A minibinder for a sulfonate-binding protein

The surface this binder covers is a patchwork of helices, strands and a loop, rich in aromatic and aliphatic side chains. It belongs to the aliphatic sulfonate ABC transporter substrate-binding protein of the Burkholderia cepacia complex. All structures and binding effects here are computed, and none is measured.

Target: MRKGHTLRIGYQKGTPLMLLKAQCTLVKPLAARGFDLAWTEFPAGPPLLEAMNAGSIDLGYTGSPPPIFAQAEGSRIVYLAAEPAGPHNEAIVVPDGSPLKTVADLKGRTVAFARGSSSNYLIVAALEKAGLKYADVKPAFLMPADARAAFEGGKVDAWVIWGPYLAVVQQTLGVRTIADYSSGIVQPFSFFLGAQDFAKAHPDALSDVLSAVARGDA

Starting binder, 64 residues: MSEEEFFRRVIEELLDVIRLLKLIYDDDDDDDDDGDPLEPLMDRFQDPDFFDDIPFRPVGSFGF

Backbone model:
């Protein structure tokens, strides 16, 4: 019997690794290399990178701020691949009935987002482009589920959010987008990231995953 | 996007994120400055060999 290995993959809702998990297309190729798969869902990029730094996962997908913070803390992660974010994948939203129309209108307002996430990057960049400082808004640091509850309950004035969370509120609550990646503020990448020791030891397993992602994106 | 443009844009973003994050966390430095952990990353991202240890590529470049 061959010695077994496990490839531990961290993913977020509505991202390429979640789609890949649902397709089940990695099971046979990775088994042929002696790997089984373990999947863990994370609410945002920062906790995913915390798990990678702790040695709990080997591969993940996040925006750019989480790996930068991890590297600043001495984490041994590597950048494997990147792809551009779609123009509407992440947005600053307000309720339809809100008097807030522009990023400049956020001065003095409470804005919900996940600390250290791509939403954090978007709000800071948007404020700078509007001539405001980060200190001009009141951050409410909340993970997506709690941020949604605060936003629906009227406890925050605006929300910076991505992917399936954004799609749900656009379909169910009536929101207006005051900025997104089509607004000329930033056009960021999302990154596939690996634990360094795993990537050095098992580059072929990671290449199989990334090839499967590339086929699915096509 | 060419590979050259891809790497240029990725490095620009990583540097821009560092720049913006420093603005967020520049609240209070009461003389206990043990050095900025983000400054060494800025130099590393500008090193042309930074990605050579483990290859970094656009997702679309992965083979079949």
């Amino acid at each position: 019997m061959r010695k077994g290995h496990t490839l531990r993959i961290g993913y977020q809702k509505g991202t390429p690794l979640m789609l890949l998990k649902a397709q089940c297309t990695l099971v046979k190729p990775l088994a042929a290399r002696g790997f089984d798969l373990a999947w863990t869902e994370f609410p945002a990029g920062p906790p995913l990178l915390e798990a990678m730094n702790a040695g709990s996962i080997d591969l993940g997908y996040t925006g750019s701020p989480p790996p930068i913070f991890a590297q600043a803390e001495g984490s041994r992660i590597v950048y494997l691949a990147a792809e551009p974010a779609g123009p509407h994948n992440e947005a600053i939203v307000v309720p339809d009935g809100s008097p807030l129309k522009t990023v400049a209108d956020l001065k003095g307002r409470t804005v919900a987002f996940a600390r250290g996430s791509s939403s954090n990057y978007l709000i800071v960049a948007a404020l700078e482009k509007a001539g405001l400082k980060y200190a001009d808004v009141k951050p409410a640091f909340l993970m997506p589920a709690d941020a949604r509850a605060a936003f629906e309950g009227g406890k925050v004035d605006a929300w910076v959010i991505w992917g399936p969370y954004l799609a749900v509120v656009q379909q169910t609550l009536g929101v207006r987008t005051i900025a997104d990646y089509s607004s000329g503020i930033v056009q960021p990448f999302s990154f596939f990231l690996g634990a360094q020791d795993f990537a050095k030891a098992h580059p072929d397993a990671l290449s199989d995953v990334l090839s499967a992602v590339a086929r699915g994106d096509a | 996007m060419s590979e050259e443009e891809f790497f240029r844009r990725v490095i620009e973003e990583l540097l821009d994120v560092i720049r913006l994050l420093k603005l967020i966390y520049d609240d209070d430095d009461d003389d206990d400055d043990d050095g900025d952990p983000l400054e060494p990353l800025m130099d590393r991202f500008q090193d042309p060999d930074f990605f050579d240890d483990i290859p970094f590529r656009p997702v679309g470049s992965f083979g079949f």

Substitutions are always in the binder, and the residues they touch are the target's. The starting design is the first lead.

Binder Asp16 hydrogen-bonds to target Tyr121, Ile24 rests on Val124 and Tyr134, and Arg57 pairs its backbone with Leu80 and Ala82. Is the D16E/I24T/R57L variant predicted to be the better binder? No, predicted worse. The hydrogen bonds and the Val124 contact disappear, and the new glutamate sits near target Glu128, where like charges probably repel.

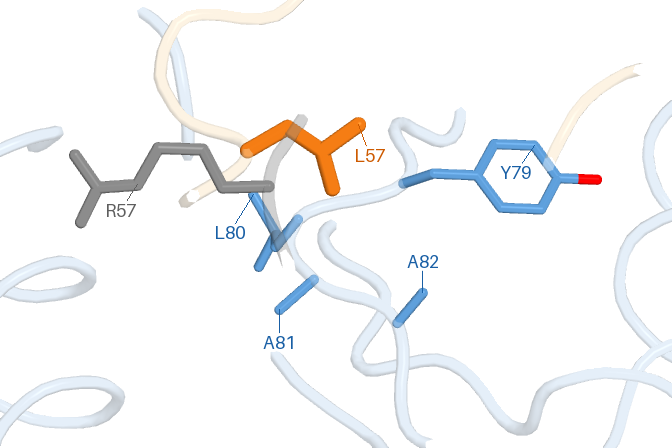
R57L beside target Tyr79 to Ala82, with the old side chain gray, the new one orange and target residues blue. In every panel, a dashed line is a polar contact in that particular model; the description keeps to bonds found in a majority of the models.

Binder Asp53 forms a salt bridge with target Lys200, and Phe62 lies against Ala81 and Leu210. What does D53S/R57K/F62V, which also replaces the backbone-paired Arg57, do to complex formation? It is predicted to be disfavoured. The bridge and Arg57's pairing go, and the smaller valine only grazes the target, suggesting a poorly anchored tail.

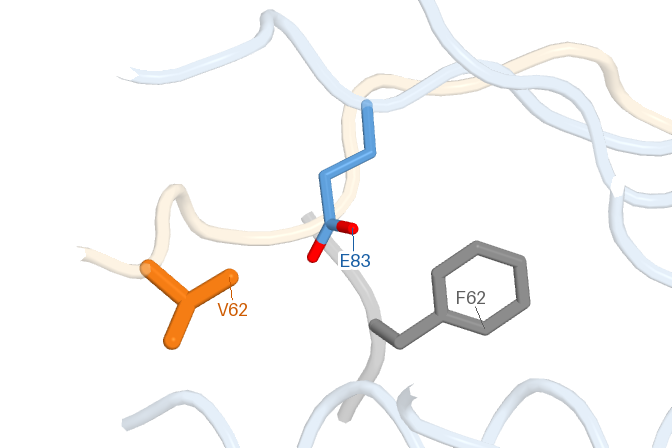
F62V near target Glu83, with the old binder laid onto the new pose.

Binder Phe6 touches target Ala82 and Phe189, Leu14 touches Ile68 and Phe191, and Phe45 touches Ile68 and Tyr79. Might F6Y/L14Y/F45Y be expected to bind more poorly? Yes, poorer binding is expected. Each tyrosine gains hydrogen bonding, to Ala82, Ser64 or Tyr79, but binder Glu13 loses its bond to Ser64. The new bonds may not repay the cost of stripping water from the hydroxyls.

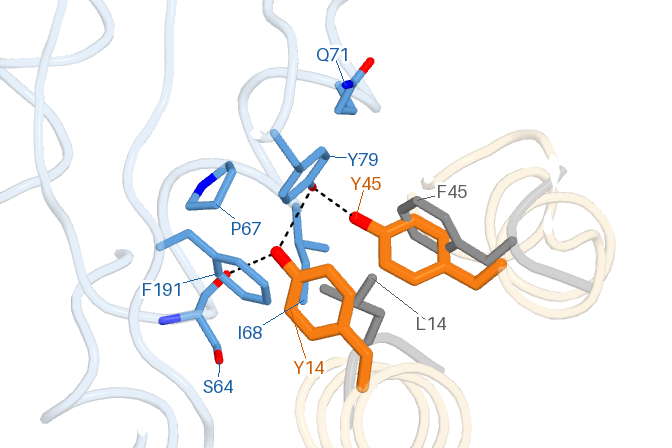
L14Y and F45Y among target Ser64, Ile68, Tyr79 and Phe191.

Binder Val17 nestles among target Pro65, Ile68 and Tyr121, Asp53 bridges to Lys200, and Pro55 skims Tyr79 and Leu80. Would binding be better or worse after V17K/D53S/P55N? Worse, the prediction says. Lysine hydrogen-bonds to Ser64 but leaves Ile68, bringing charge into a greasy site that probably suits it badly. The salt bridge is lost too.

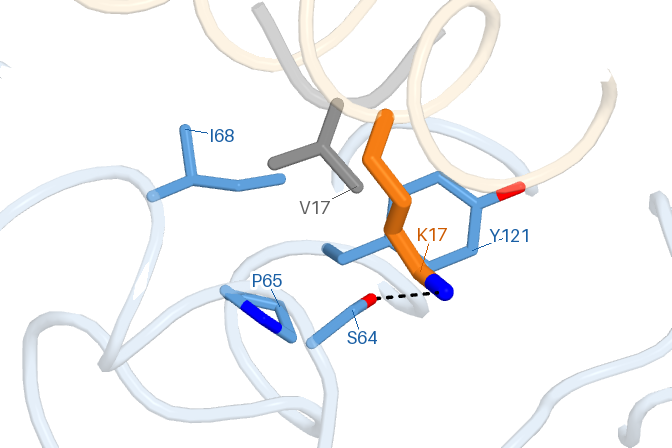
V17K among target Ser64, Pro65, Ile68 and Tyr121.

Binder Leu41 covers target Ile68, Gln71 and Ala72, while Pro58 brushes Ala82. Does L41I/P58I hold on more tightly? Seemingly not; its predicted grip loosens. Position 58 stays marginal, and binder Ile41 and Leu14 both lose Ile68. Isoleucine branches closer to the backbone than leucine and may fit less well here.

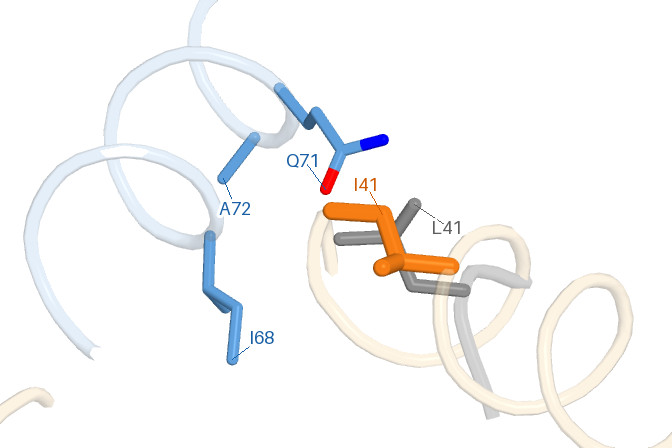
L41I beside target Ile68, Gln71 and Ala72.

Binder Val59, like Arg57, pairs its backbone with target Ala82, and also touches Glu83, Phe192 and Ala214. Is D53Y/R57F/V59L, which replaces the bridging Asp53 as well, predicted to bind better? No, worse. Phe57 and Leu59 find nonpolar contacts around Ala81, but these apparently cannot make up for the lost backbone bonds and salt bridge.

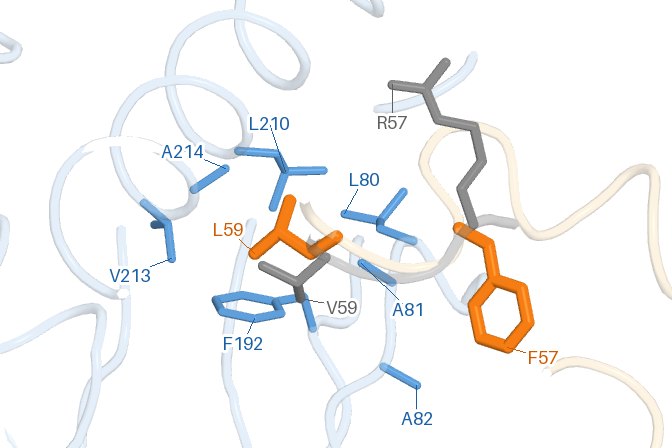
V59L and R57F near target Ala81, Ala82, Phe192 and Leu210.

Binder Pro37 touches target Ala72, and Phe56 spreads over Tyr79 to Ala82 and Phe191. How does P37G/F56A affect complex formation? The prediction is unfavourable. Glycine hardly reaches Ala72, and alanine contacts only Pro203. Losing the broad aromatic surface is a likely cause, though glycine may also loosen its loop.

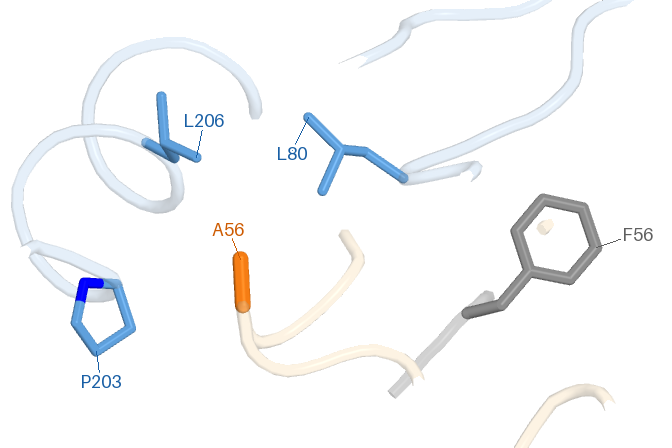
F56A near target Leu80, Pro203 and Leu206, with the old binder laid onto the new pose.

Binder Glu13 hydrogen-bonds to target Ser64 and the Phe189 backbone, Asp16 bonds to Tyr121, and Pro55 skims Tyr79. Should we expect poorer binding from E13N/D16I/P55L? No; it should bind better, and it becomes the current lead. The pose shifts: Asn13 bonds to the backbone of Gln187 and Phe189, Ile16 meets Val186, and Leu55 settles on Tyr79. Shedding two charges while adding nonpolar contact plausibly helps, though no substitution can be credited alone.

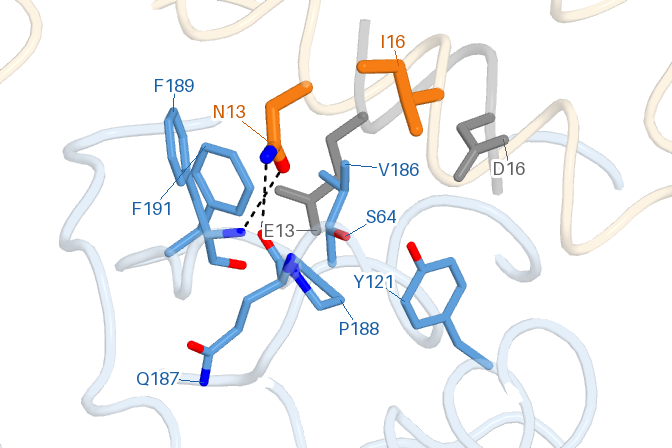
E13N and D16I near target Tyr121 and Val186 to Phe189.

In this lead, binder Arg9 only grazes target Phe189, while Val10 touches Phe189 and Phe191. Better or worse after R9I/V10T? Better, as modelled, so both substitutions join the current lead. Ile9 lies against Phe189, Thr10 against Tyr79 and Phe191, and binder Phe6 gains Tyr79, Leu80 and Ala81. The extra packing may outweigh the lost bond between binder Asn13 and Gln187.

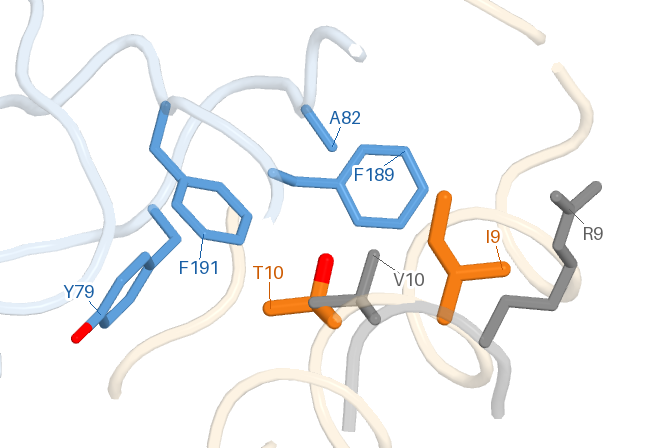
R9I and V10T beside target Tyr79, Phe189 and Phe191.

Binder Phe56 now sits among target Val78, Leu80, Ala199, Pro203, Leu206 and Leu210, its backbone paired with Tyr79. Pro58 brushes Ser207, and Ser61 has no steady partner. Does F56L/P58A/S61A grip more tightly? Seemingly not; its predicted grip is far looser. Leu56 keeps only Leu80, and neither alanine adds firm contact. The pocket appears to need more than leucine offers.

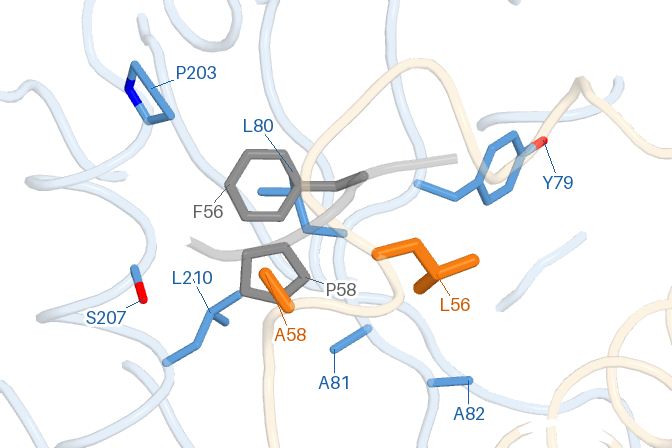
F56L and P58A near target Leu80, Pro203, Ser207 and Leu210.

Binder Leu21 contacts target Pro65, Ile68, Phe69 and Tyr121, Leu23 contacts Val124 and Glu128, and Phe45 contacts Ile68. Is L21F/L23I/F45L predicted to beat the current lead? No, it is predicted worse. Phe21 trades Ile68 for Asn120, Ile23 leaves Val124, and Leu45 has no lasting contact. Thinner coverage of Ile68 may be the cost.

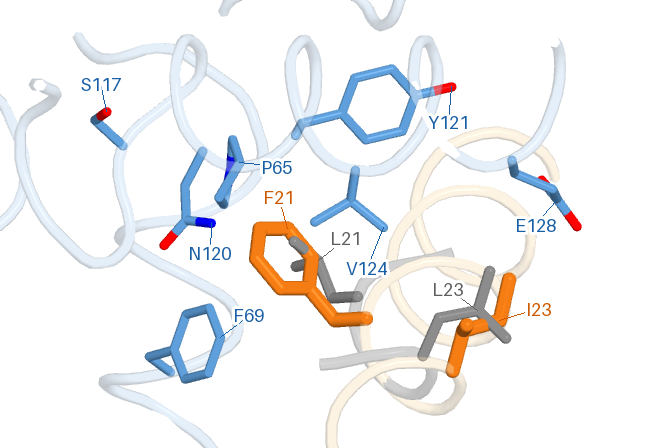
L21F and L23I near target Phe69, Asn120, Tyr121 and Glu128.

Binder Phe6 lies along target Tyr79 to Ala82, Asp27 hydrogen-bonds to the Ala135 backbone, and Leu55 rests on Tyr79. What happens to complex formation with F6E/D27N/L55H? It is predicted to be strongly disfavoured. The pose shifts, Glu6 and Asn27 find no steady partners, and His55 merely brushes Leu80. Polar side chains seem poor replacements on this hydrophobic strand.

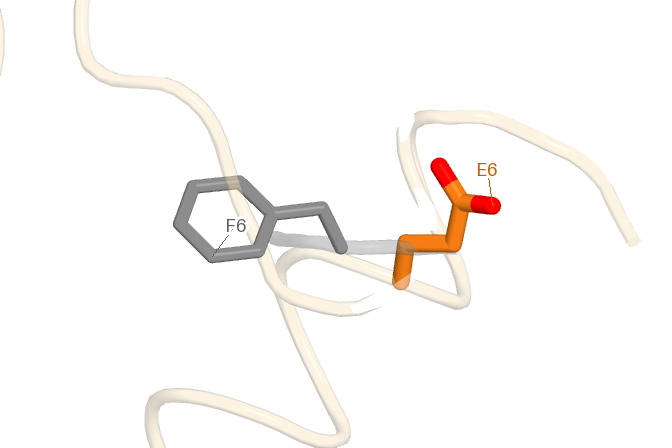
F6E, with the old binder laid onto the new pose and no target residue close enough to draw.

Binder Val17 now touches target Ser64, Ile68, Tyr121 and Pro188, and Leu55 covers Tyr79. Might V17T/L55K bind more poorly? Yes, much poorer binding is expected. Threonine keeps most of valine's neighbours, but lysine makes no steady contact, and binder Phe6 leaves Tyr79 as the pose shifts. Both added polarity and the uncovering of Tyr79 could contribute.

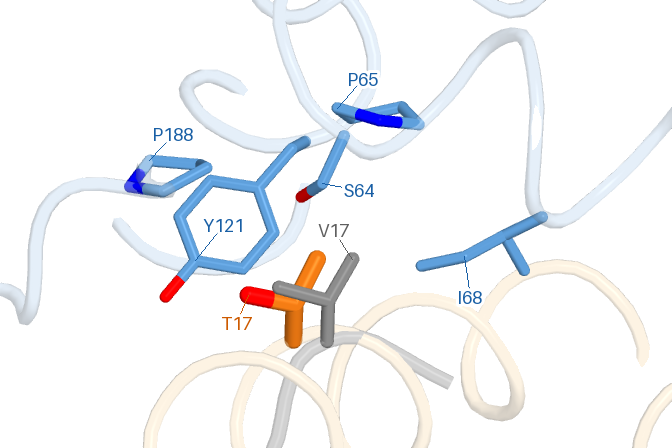
V17T among target Ser64, Ile68, Tyr121 and Pro188.

Binder Val17 and Leu21 share target Ile68 and Tyr121, while Pro58 skims Ser207. Would V17T/L21F/P58N bind better or worse? Far worse, by prediction. Thr17 hydrogen-bonds to Ser64, but Phe21 again leaves Ile68 and Asn58 has no stable partner. Both variants carrying Thr17 fare badly, hinting that this site prefers pure hydrocarbon, although neither isolates it.

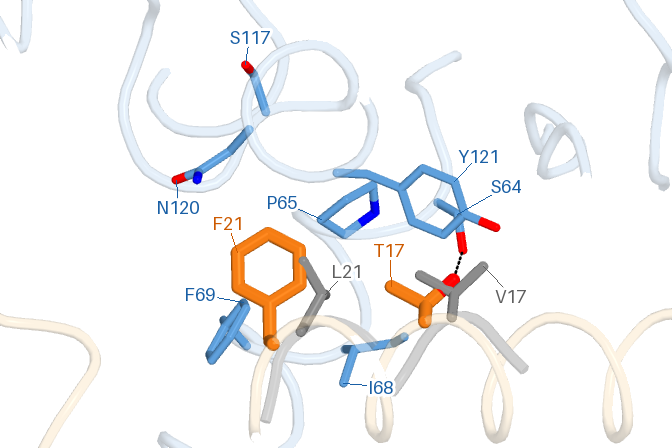
V17T and L21F near target Ser64, Ile68, Phe69 and Tyr121.

Binder Ile9 touches target Phe189, Ile18 touches Ile68, and Phe56 occupies the pocket by Leu80. Does I9F/I18L/F56L hold on more tightly? Seemingly not; its modelled grip loosens. Leu18 keeps Ile68, but in a shifted pose Phe9 and Leu56 hardly reach the target. The vacated pocket is again a likely contributor.

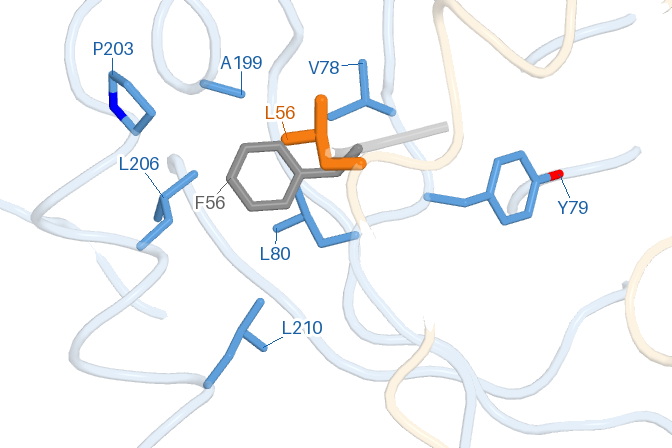
F56L near target Val78, Leu80, Pro203 and Leu206.

The best design overall is E13N/D16I/P55L plus R9I/V10T. It is predicted to bind far better than the start, and its interface is modelled with confidence.

Its sequence: MSEEEFFRITIENLLIVIRLLKLIYDDDDDDDDDGDPLEPLMDRFQDPDFFDDILFRPVGSFGF

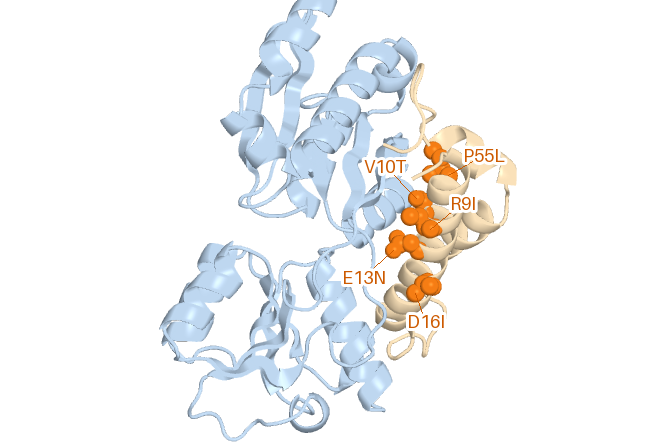
The whole final complex, target pale blue and binder pale orange, with side chains that differ from the start as orange spheres.

The predictions favor a largely nonpolar first helix, with binder Ile9 on target Phe189, Ile16 on Val186, and Leu14, Val17 and Leu21 around Ile68, backed by Leu41 and Phe45 from the next helix. Small neutral polar residues suit binder positions 10 and 13, where Thr10 lies on Phe191 and Asn13 bonds to Ser64 and the Phe189 backbone. The target strand around Tyr79 appears to want binder Phe6, Leu55 and a large aromatic at 56 to fill the neighbouring pocket.

Since substitutions come in groups, these preferences are inferences. They argue against shrinking binder Phe56, putting charge or polarity at 6, 17 or 55, placing an acid at 16 near target Glu128, or giving up coverage of target Ile68.